Mutating a minibinder against a bacterial DUF559 domain-containing protein

The starting design was a 93-residue minibinder, modelled with its strands and several loops against a bacterial DUF559 domain-containing protein. All structures and outcomes here came from prediction rather than measurement, and real binding may differ.

Target sequence: MRRLVRPSREEQLSQLRSQTPAGSFQRRLLDVLGEGGYRLPDAAGKLIEAPACAVDFFYAPNVCVFCEGPAQDQQMEAARDRELHMALVQRGYRVLVIRCDQDIRSQLAQYPEVFGLPEGR

Starting binder sequence: ESLIEEIVRIARRRFPNLDPDDVFHLVVYPLDPRVPYRPEQAPTYPVDLRGRLVPPPPEPEFPDTDLLVRVYPGKRGSKYPDPNYVEVVIPRQ

The predicted pose of the binder on its target:
Amino acid sequence: MRRLVRPSREEQLSQLRSQTPAGSFQRRLLDVLGEGGYRLPDAAGKLIEAPACAVDFFYAPNVCVFCEGPAQDQQMEAARDRELHMALVQRGYRVLVIRCDQDIRSQLAQYPEVFGLPEGR
Amino acid sequence: ESLIEEIVRIARRRFPNLDPDDVFHLVVYPLDPRVPYRPEQAPTYPVDLRGRLVPPPPEPEFPDTDLLVRVYPGKRGSKYPDPNYVEVVIPRQ
């Protein structure tokens, strides 16, 4: 049964965390979002059907967030990823990439319309 | 047998050549004329071939309707599922 009342922030964070692998960058990014008071994703691991892809975090109505690292910089993977991202953009999605080898908060700060502003001390 | 296990069992017959550690991505739609068919709002569940969530979260809640489930096979951890899905219809329980 679907509830009409939206989950609390704590419930939403718990649900999202359960959908990220332990020790992953996705988990670390989610923990920064939660602890820093940013807007939480609406889903983790969401499948977009056209083009078919699994998105690390999704912000409704159309923002796809991918977590990437140096492995994705390999020439073949980078080309495949660029084609995927272009196809998503052509379908009306917005694509954001957050890199594990860069400071997370600095990257989040570039998109306050998506992630919000961090909670002050 | 859970509902996810039933869906996986049915879908496995349609994909005979999977590796044991492959996963299914389930995209679940209520078949209810009062609920809009909005793909961006359909919940998605990655599951292993035994029907266990990957990673294991709390059990999902499903609407009390017939369900249309699209099943996309994929490699564990890959963002690139097989786009050739199958559909599994689960009658209201």
């Amino acid at each position: 049964m679907r509830r009409l009342v939206r989950p609390s922030r704590e419930e939403q964070l718990s649900q999202l965390r359960s959908q990220t692998p332990a020790g992953s960058f996705q988990r670390r990014l989610l923990d920064v979002l939660g602890e820093g008071g940013y807007r939480l994703p609406d889903a983790a691991g969401k499948l977009i059907e056209a083009p078919a892809c699994a998105v690390d975090f999704f912000y409704a109505p159309n923002v796809c967030v991918f977590c990437e690292g140096p492995a994705q910089d390999q020439q073949m993977e980078a080309a495949r990823d660029r084609e995927l991202h272009m196809a998503l953009v052509q379908r009306g999605y917005r694509v954001l990439v957050i890199r594990c080898d860069q400071d997370i908060r600095s990257q989040l700060a570039q998109y306050p319309e998506v992630f919000g502003l961090p909670e002050g001390r | 047998e859970s509902l996810i296990e039933e869906i996986v069992r049915i879908a496995r017959r349609r994909f005979p050549n999977l590796d044991p550690d492959d996963v299914f991505h389930l995209v679940v739609y209520p078949l209810d004329p009062r609920v809009p068919y909005r793909p961006e709002q359909a919940p998605t569940y990655p599951v292993d071939l035994r029907g266990r969530l990957v990673p294991p979260p709390p059990e999902p809640e499903f609407p009390d309707t017939d369900l249309l489930v699209r099943v996309y096979p994929g490699k564990r951890g890959s963002k690139y599922p097989d786009p050739n899905y199958v559909e599994v219809v689960i009658p209201r329980q």

The binder's His25, Val27, Thr44 and Tyr72 packed on the target's Leu47, while its Tyr29, Arg70 and Tyr72 made polar contacts with target Glu49. A binder loop carrying Lys79, Tyr80 and Pro81 lay along target residues 52 to 54 and reached the helix bearing target Asp81 and Leu84. Each candidate was made from, and compared with, the baseline, the best design up to that point. Mutations always refer to the binder.

Candidate 1. Val27Ile with Glu40Lys scored below the baseline. Val27, in the first strand, had packed on target Leu47 and Glu49, and the backbone of loop residue Glu40 had hydrogen-bonded to target Lys46. The candidate had no reliable pose. Crowding by isoleucine or repulsion between the lysines might have been responsible.

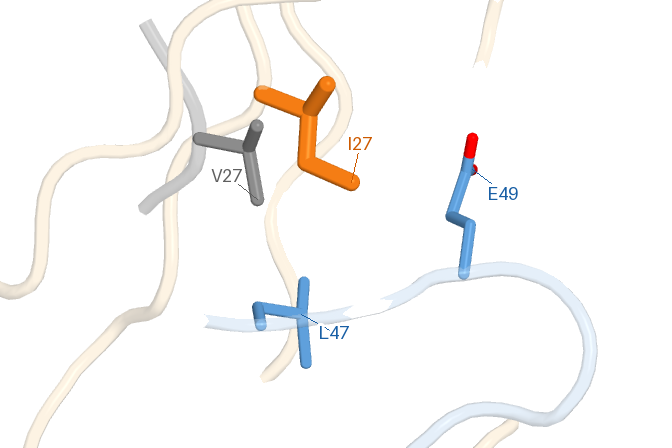
Val27Ile beside target Leu47 and Glu49, with the old side chain gray, the new one orange and target residues blue. These views use one predicted model apiece and draw its polar contacts as dashes; the text follows the consensus of the predictions, so the two can differ.

Candidate 2. Val27Tyr with Glu61Arg gave a large predicted loss, and the binder could not be placed with confidence. Loop residue Glu61 had made no steady target contact, so suspicion fell on fitting a bulky ring into valine's space against target Leu47, although neither mutation was tested alone.

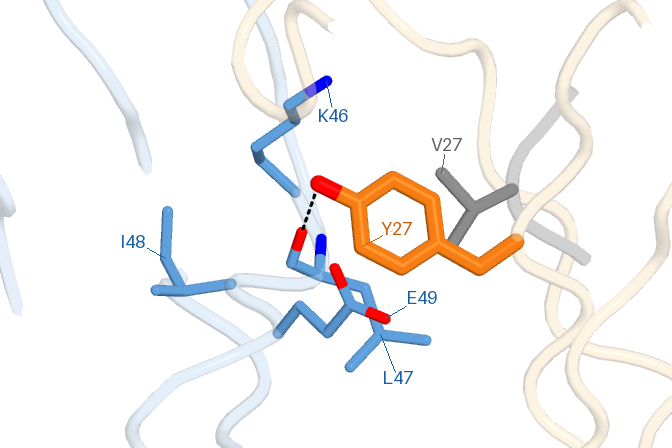
Val27Tyr with target Lys46, Leu47, Ile48 and Glu49.

Candidate 3. Tyr72Phe scored about level with the baseline and was not kept. This third-strand ring still packed on target Leu47 and Glu49 but lost its hydrogen bond to Glu49, and binder Val27 lost touch with that glutamate too. The hydroxyl appeared dispensable, perhaps because binder Tyr29 and Arg70 still served the carboxylate.

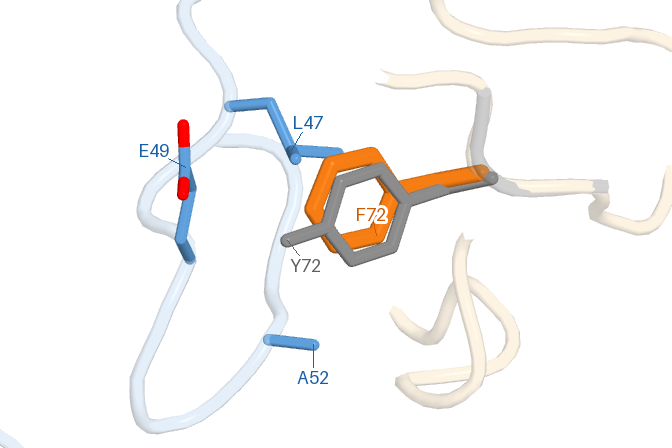
Tyr72Phe with target Leu47, Glu49 and Ala52.

Candidate 4. Arg70Thr with Tyr72Arg fell far below the baseline. The pair removed Arg70's salt bridge to target Glu49 and the ring that covered target Leu47. An arginine two places along the strand apparently could not make up for both, though the pose was too uncertain to show its contacts.

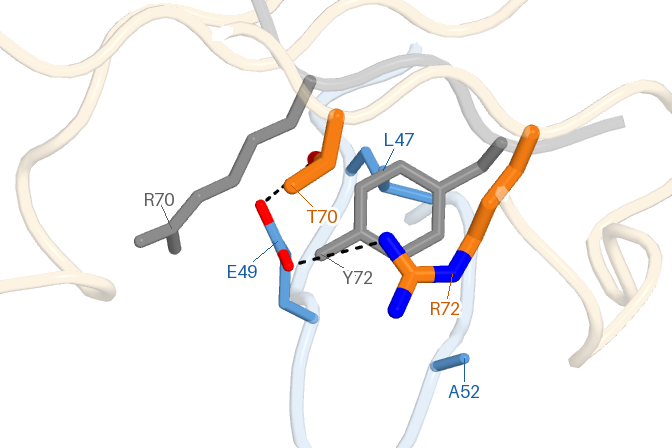
Arg70Thr and Tyr72Arg with target Leu47, Glu49 and Ala52.

Candidate 5. Tyr29His, Glu40Asp and Tyr72Phe together brought a predicted gain and became the baseline. In the first strand, His29 kept the hydrogen bond to target Glu49 without tyrosine's packing. Asp40 packed on target Phe58 in place of Glu40's backbone bond to Lys46. Phe72 again gave up its hydrogen bond but now also reached target Ala52, and binder Tyr80 lost a bond to the backbone of target Arg80. Since Tyr72Phe alone had been neutral, the gain probably involved the other mutations.

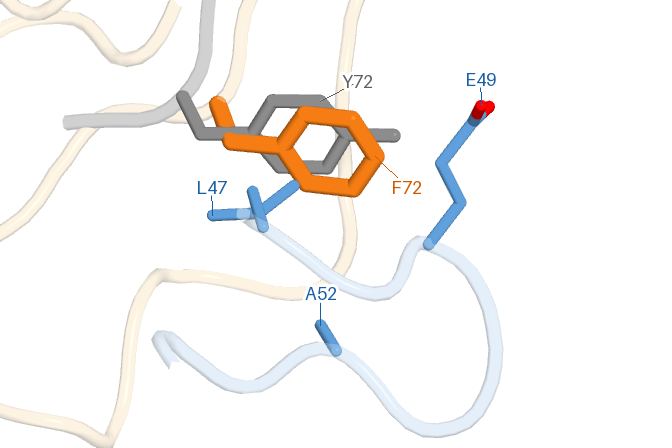
Tyr72Phe with target Leu47, Glu49 and Ala52.

Candidate 6. His25Asp, Pro55Glu and Lys79Trp produced a large predicted loss, leaving no dependable pose. His25 had packed on target Leu47 and loop residue Pro55 on target Gln19. Lys79 had paired its backbone with target Ala54, packed on Phe66 and formed a salt bridge with Asp81. Placing an acid against leucine and removing that bridge were both plausible costs.

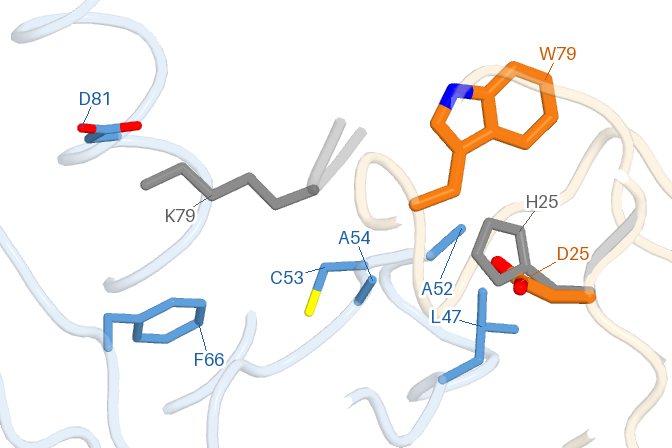
Lys79Trp and His25Asp laid onto the baseline pose, with target Leu47, Ala54, Phe66 and Asp81.

Candidate 7. Pro81Ala scored above the baseline and replaced it. Proline had packed on target Leu47, Ala52 and Cys53. Alanine packed only on Ala52 but added a backbone-to-backbone hydrogen bond with it. Proline lacks an amide hydrogen, so the mutation likely freed the loop to pair more fully with the target's backbone, outweighing the lost packing.

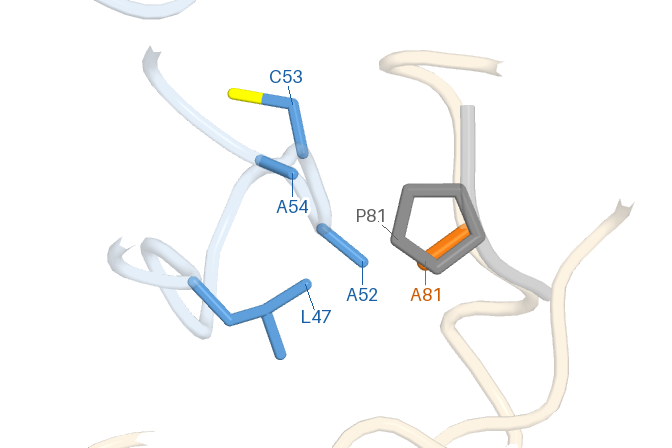
Pro81Ala with target Leu47, Ala52, Cys53 and Ala54.

Candidate 8. With Ala42Phe, Glu59Arg and Ala81Ile, the design scored far below the baseline. Ile81 packed more widely, on target Leu47 and residues 52 to 54, but lacked the backbone bond to Ala52. Loop residue Phe42 only grazed target Lys46, to which Ala42's backbone had bonded, and position 59 had no steady contact either way. Binder Tyr37 and Pro39 picked up target Glu49, while His29, Pro39 and Asp40 lost their earlier contacts. The bulkier side chains may have pushed both loops out of place.

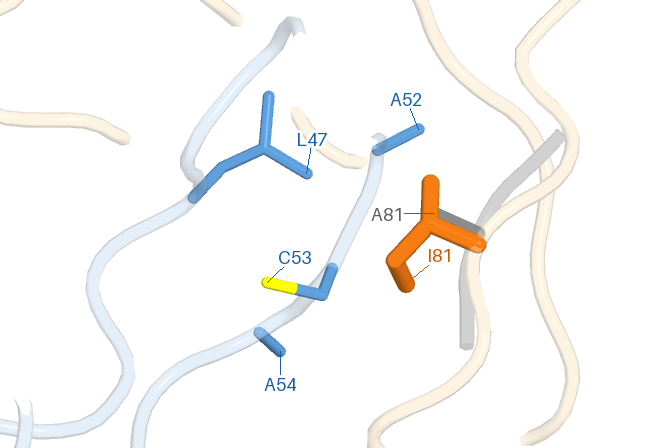
Ala81Ile with target Leu47, Ala52, Cys53 and Ala54.

Candidate 9. Val27Ser alone caused a large predicted loss. Serine hydrogen-bonded to target Glu49, as did binder Tyr37, but it no longer packed on target Leu47. Binder Pro39 also let go of target Lys46, and Asp40 of Phe58 and Pro61. Extra bonds to the glutamate seemed a poor exchange for nonpolar cover on the leucine.

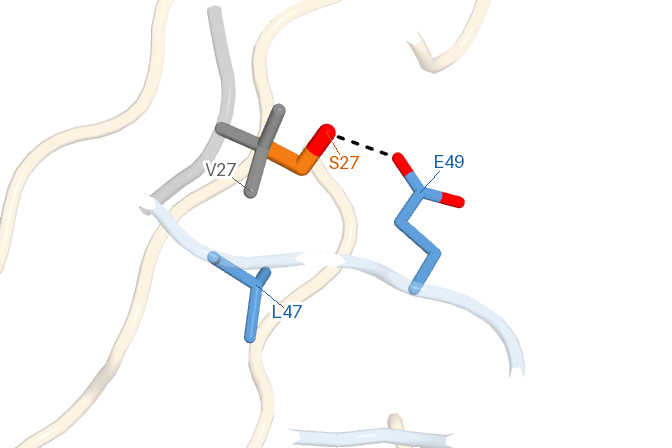
Val27Ser with target Leu47 and Glu49.

Candidate 10. Lys79Tyr, Tyr80Ala and Asp82Phe landed far below the baseline, without a trustworthy pose. Asp82 had only brushed target Ala52, but Lys79 and Tyr80 had both bonded to target Asp81 and packed on Leu84. Losing the charge and the neighboring ring together probably loosened the loop's hold on that helix.

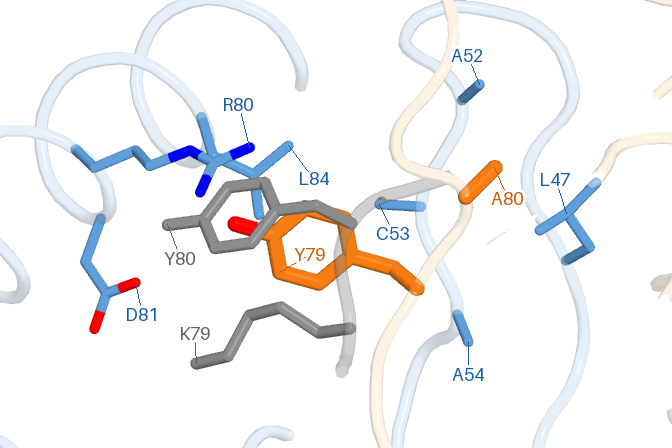
Lys79Tyr and Tyr80Ala laid onto the baseline pose, with target Ala54, Arg80, Asp81 and Leu84.

Candidate 11. A large predicted loss followed Glu59Lys, Arg70Tyr and Lys79Arg, and the placement was again uncertain. Glu59 had no steady contact to lose, whereas Arg70Tyr removed the charge facing target Glu49. Arg79 stayed positive, but its broader tip may not have suited lysine's space among target Phe66, Asp81 and Leu84. These effects could not be separated.

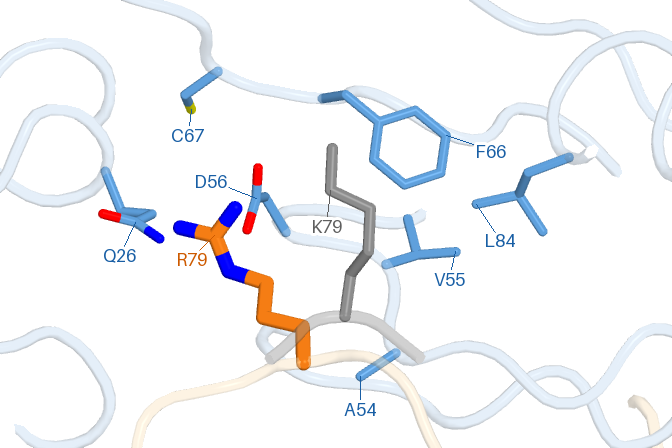
Lys79Arg laid onto the baseline pose, with target Ala54, Asp56, Phe66 and Leu84.

Candidate 12. His29Tyr with Arg50Glu scored above the baseline and was carried forward. The restored tyrosine both hydrogen-bonded to and packed on target Glu49, where histidine had only bonded. Binder Pro83 gained packing on target Ala52, and Val27 lost its contact with Glu49. Loop position 50 had no steady contact before or after, so the larger ring was the more visible explanation, though the charge reversal may have contributed.

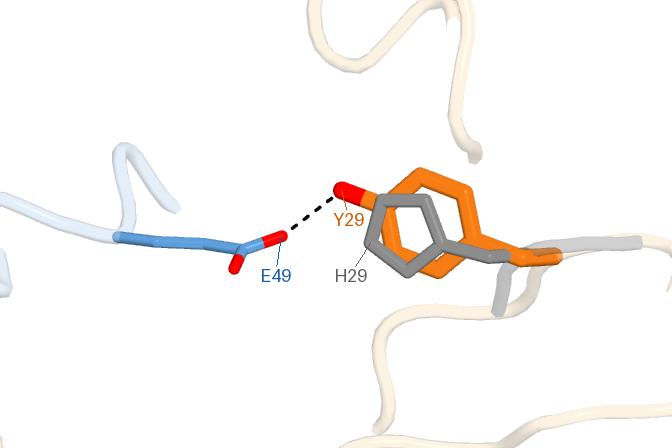
His29Tyr beside target Glu49.

Candidate 13. Arg13Glu, Pro91Arg and Arg92Leu came in below the baseline. None of these positions, one in the first helix and two in the tail, steadily touched the target before or after. Binder Asp40 gained a backbone bond to target Lys46, while Tyr29, Asp40 and Phe72 each lost some packing. The contacts did not reveal how these distant mutations acted.

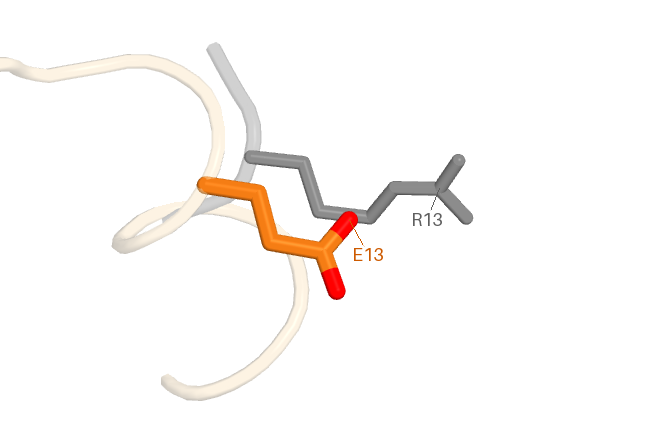
Arg13Glu, with no target residue near enough to be drawn.

Candidate 14. Pro55Glu, Pro58Ile and Arg70Leu led to a large predicted loss and no credible pose. Pro55 had packed on target Gln19 and Thr20, while Pro58 had just skimmed Ser18. Replacing both may have slackened their loop. This was also another failure to keep Arg70's salt bridge to target Glu49, again alongside other mutations.

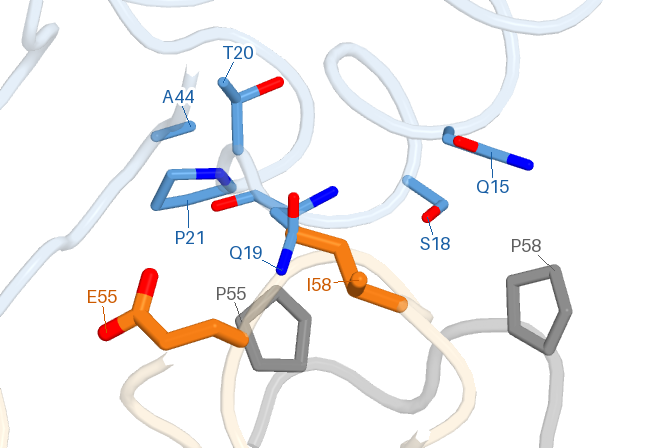
Pro55Glu and Pro58Ile laid onto the baseline pose, with target Ser18, Gln19, Thr20 and Pro21.

Candidate 15. Asp40Glu, a return to the starting residue, scored below the baseline. Glutamate regained the backbone bond to target Lys46 and kept Phe58, but lost the packing on target Pro61, and binder Tyr29 stopped packing on target Glu49. With the charge unchanged, the shorter side chain appeared to fit better, which suggested that Asp40 had helped candidate 5.

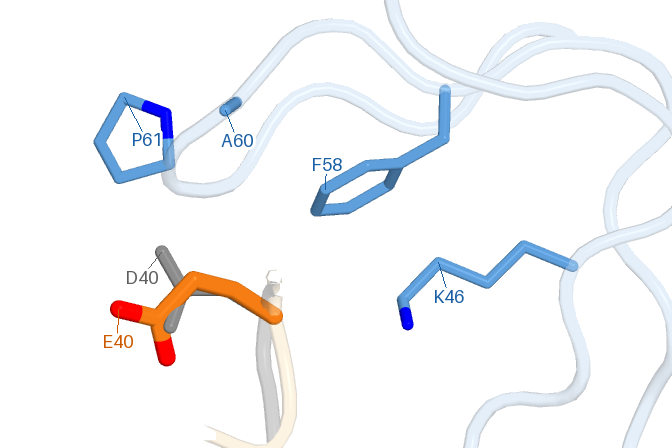
Asp40Glu with target Lys46, Phe58, Ala60 and Pro61.

Candidate 16. Asp40Asn, Pro57Met and Pro83Val gave a predicted loss. Asn40 kept target Phe58, packed on Tyr93, and hydrogen-bonded to Lys46, Tyr93 and the backbone of Pro61. In the other loops, Met57 kept target Gln19 but lost Ser18, and Val83 packed on Ala52 as proline had. Binder Pro39 lost its bond to target Lys46, and Phe72 its contact with Ala52. The new bonds may have been outweighed by these losses or by the missing charge and proline rigidity.

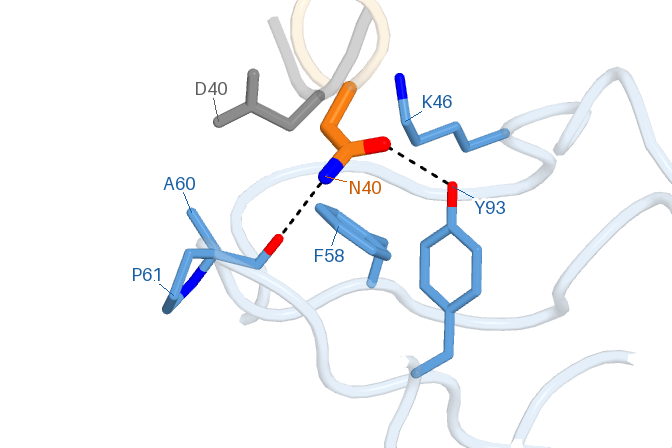
Asp40Asn with target Lys46, Phe58, Pro61 and Tyr93.

Candidate 17. Tyr80Lys scored far below the baseline, and no convincing pose remained. Tyrosine had packed on target Arg80 and Leu84 and hydrogen-bonded to both the side chain and backbone of target Asp81. Lysine could in principle pair with that aspartate, but it probably lacked the flat packing surface and brought a positive charge close to target Arg80.

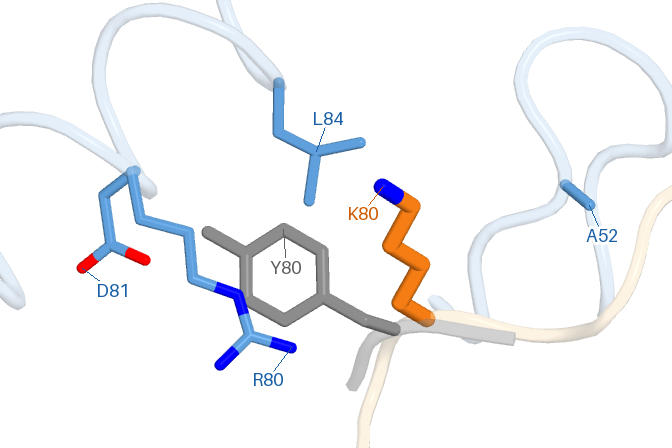
Tyr80Lys with target Ala52, Arg80, Asp81 and Leu84.

Candidate 12 was the best design overall. It scored far above the start and had a confidently predicted interface, carrying Glu40Asp, Arg50Glu, Tyr72Phe and Pro81Ala, with position 29 back at tyrosine.

Final binder sequence: ESLIEEIVRIARRRFPNLDPDDVFHLVVYPLDPRVPYRPDQAPTYPVDLEGRLVPPPPEPEFPDTDLLVRVFPGKRGSKYADPNYVEVVIPRQ

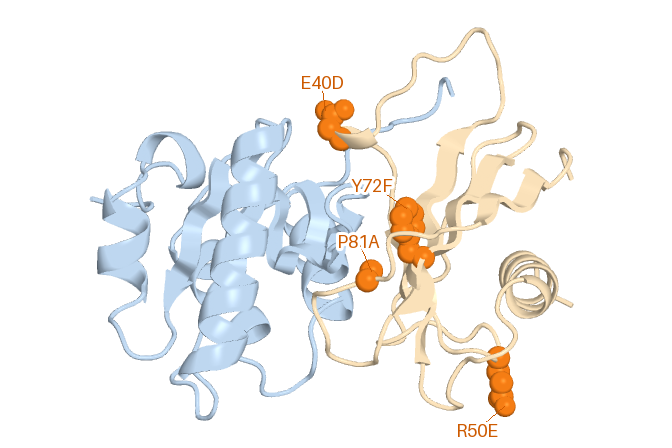
The final complex, with the target pale blue, the binder pale orange and side chains that differ from the start as orange spheres.

For this target, the predictions favored covering Leu47 with a compact nonpolar valine at binder position 27 and a ring at 72, flanked by His25 and Thr44. Target Glu49 was best served by the binder's Tyr29 and Arg70. The target's Asp81 and Leu84 suited binder Lys79 and Tyr80, while alanine at binder position 81 allowed backbone pairing with target Ala52. A short acid was preferred at binder position 40, against target Phe58 and Pro61, and the binder's Pro55 and Pro57 remained against target Gln19.

The clearest things to avoid, each tested alone, were serine at binder position 27, lysine at 80, proline at 81 and glutamate at 40. Added bulk at 27, 42 or 81 and replacement of Arg70 or Lys79 also accompanied predicted losses, but only in combination with other mutations. Extra hydrogen bonds or wider packing did not reliably help when established contacts were lost along the way.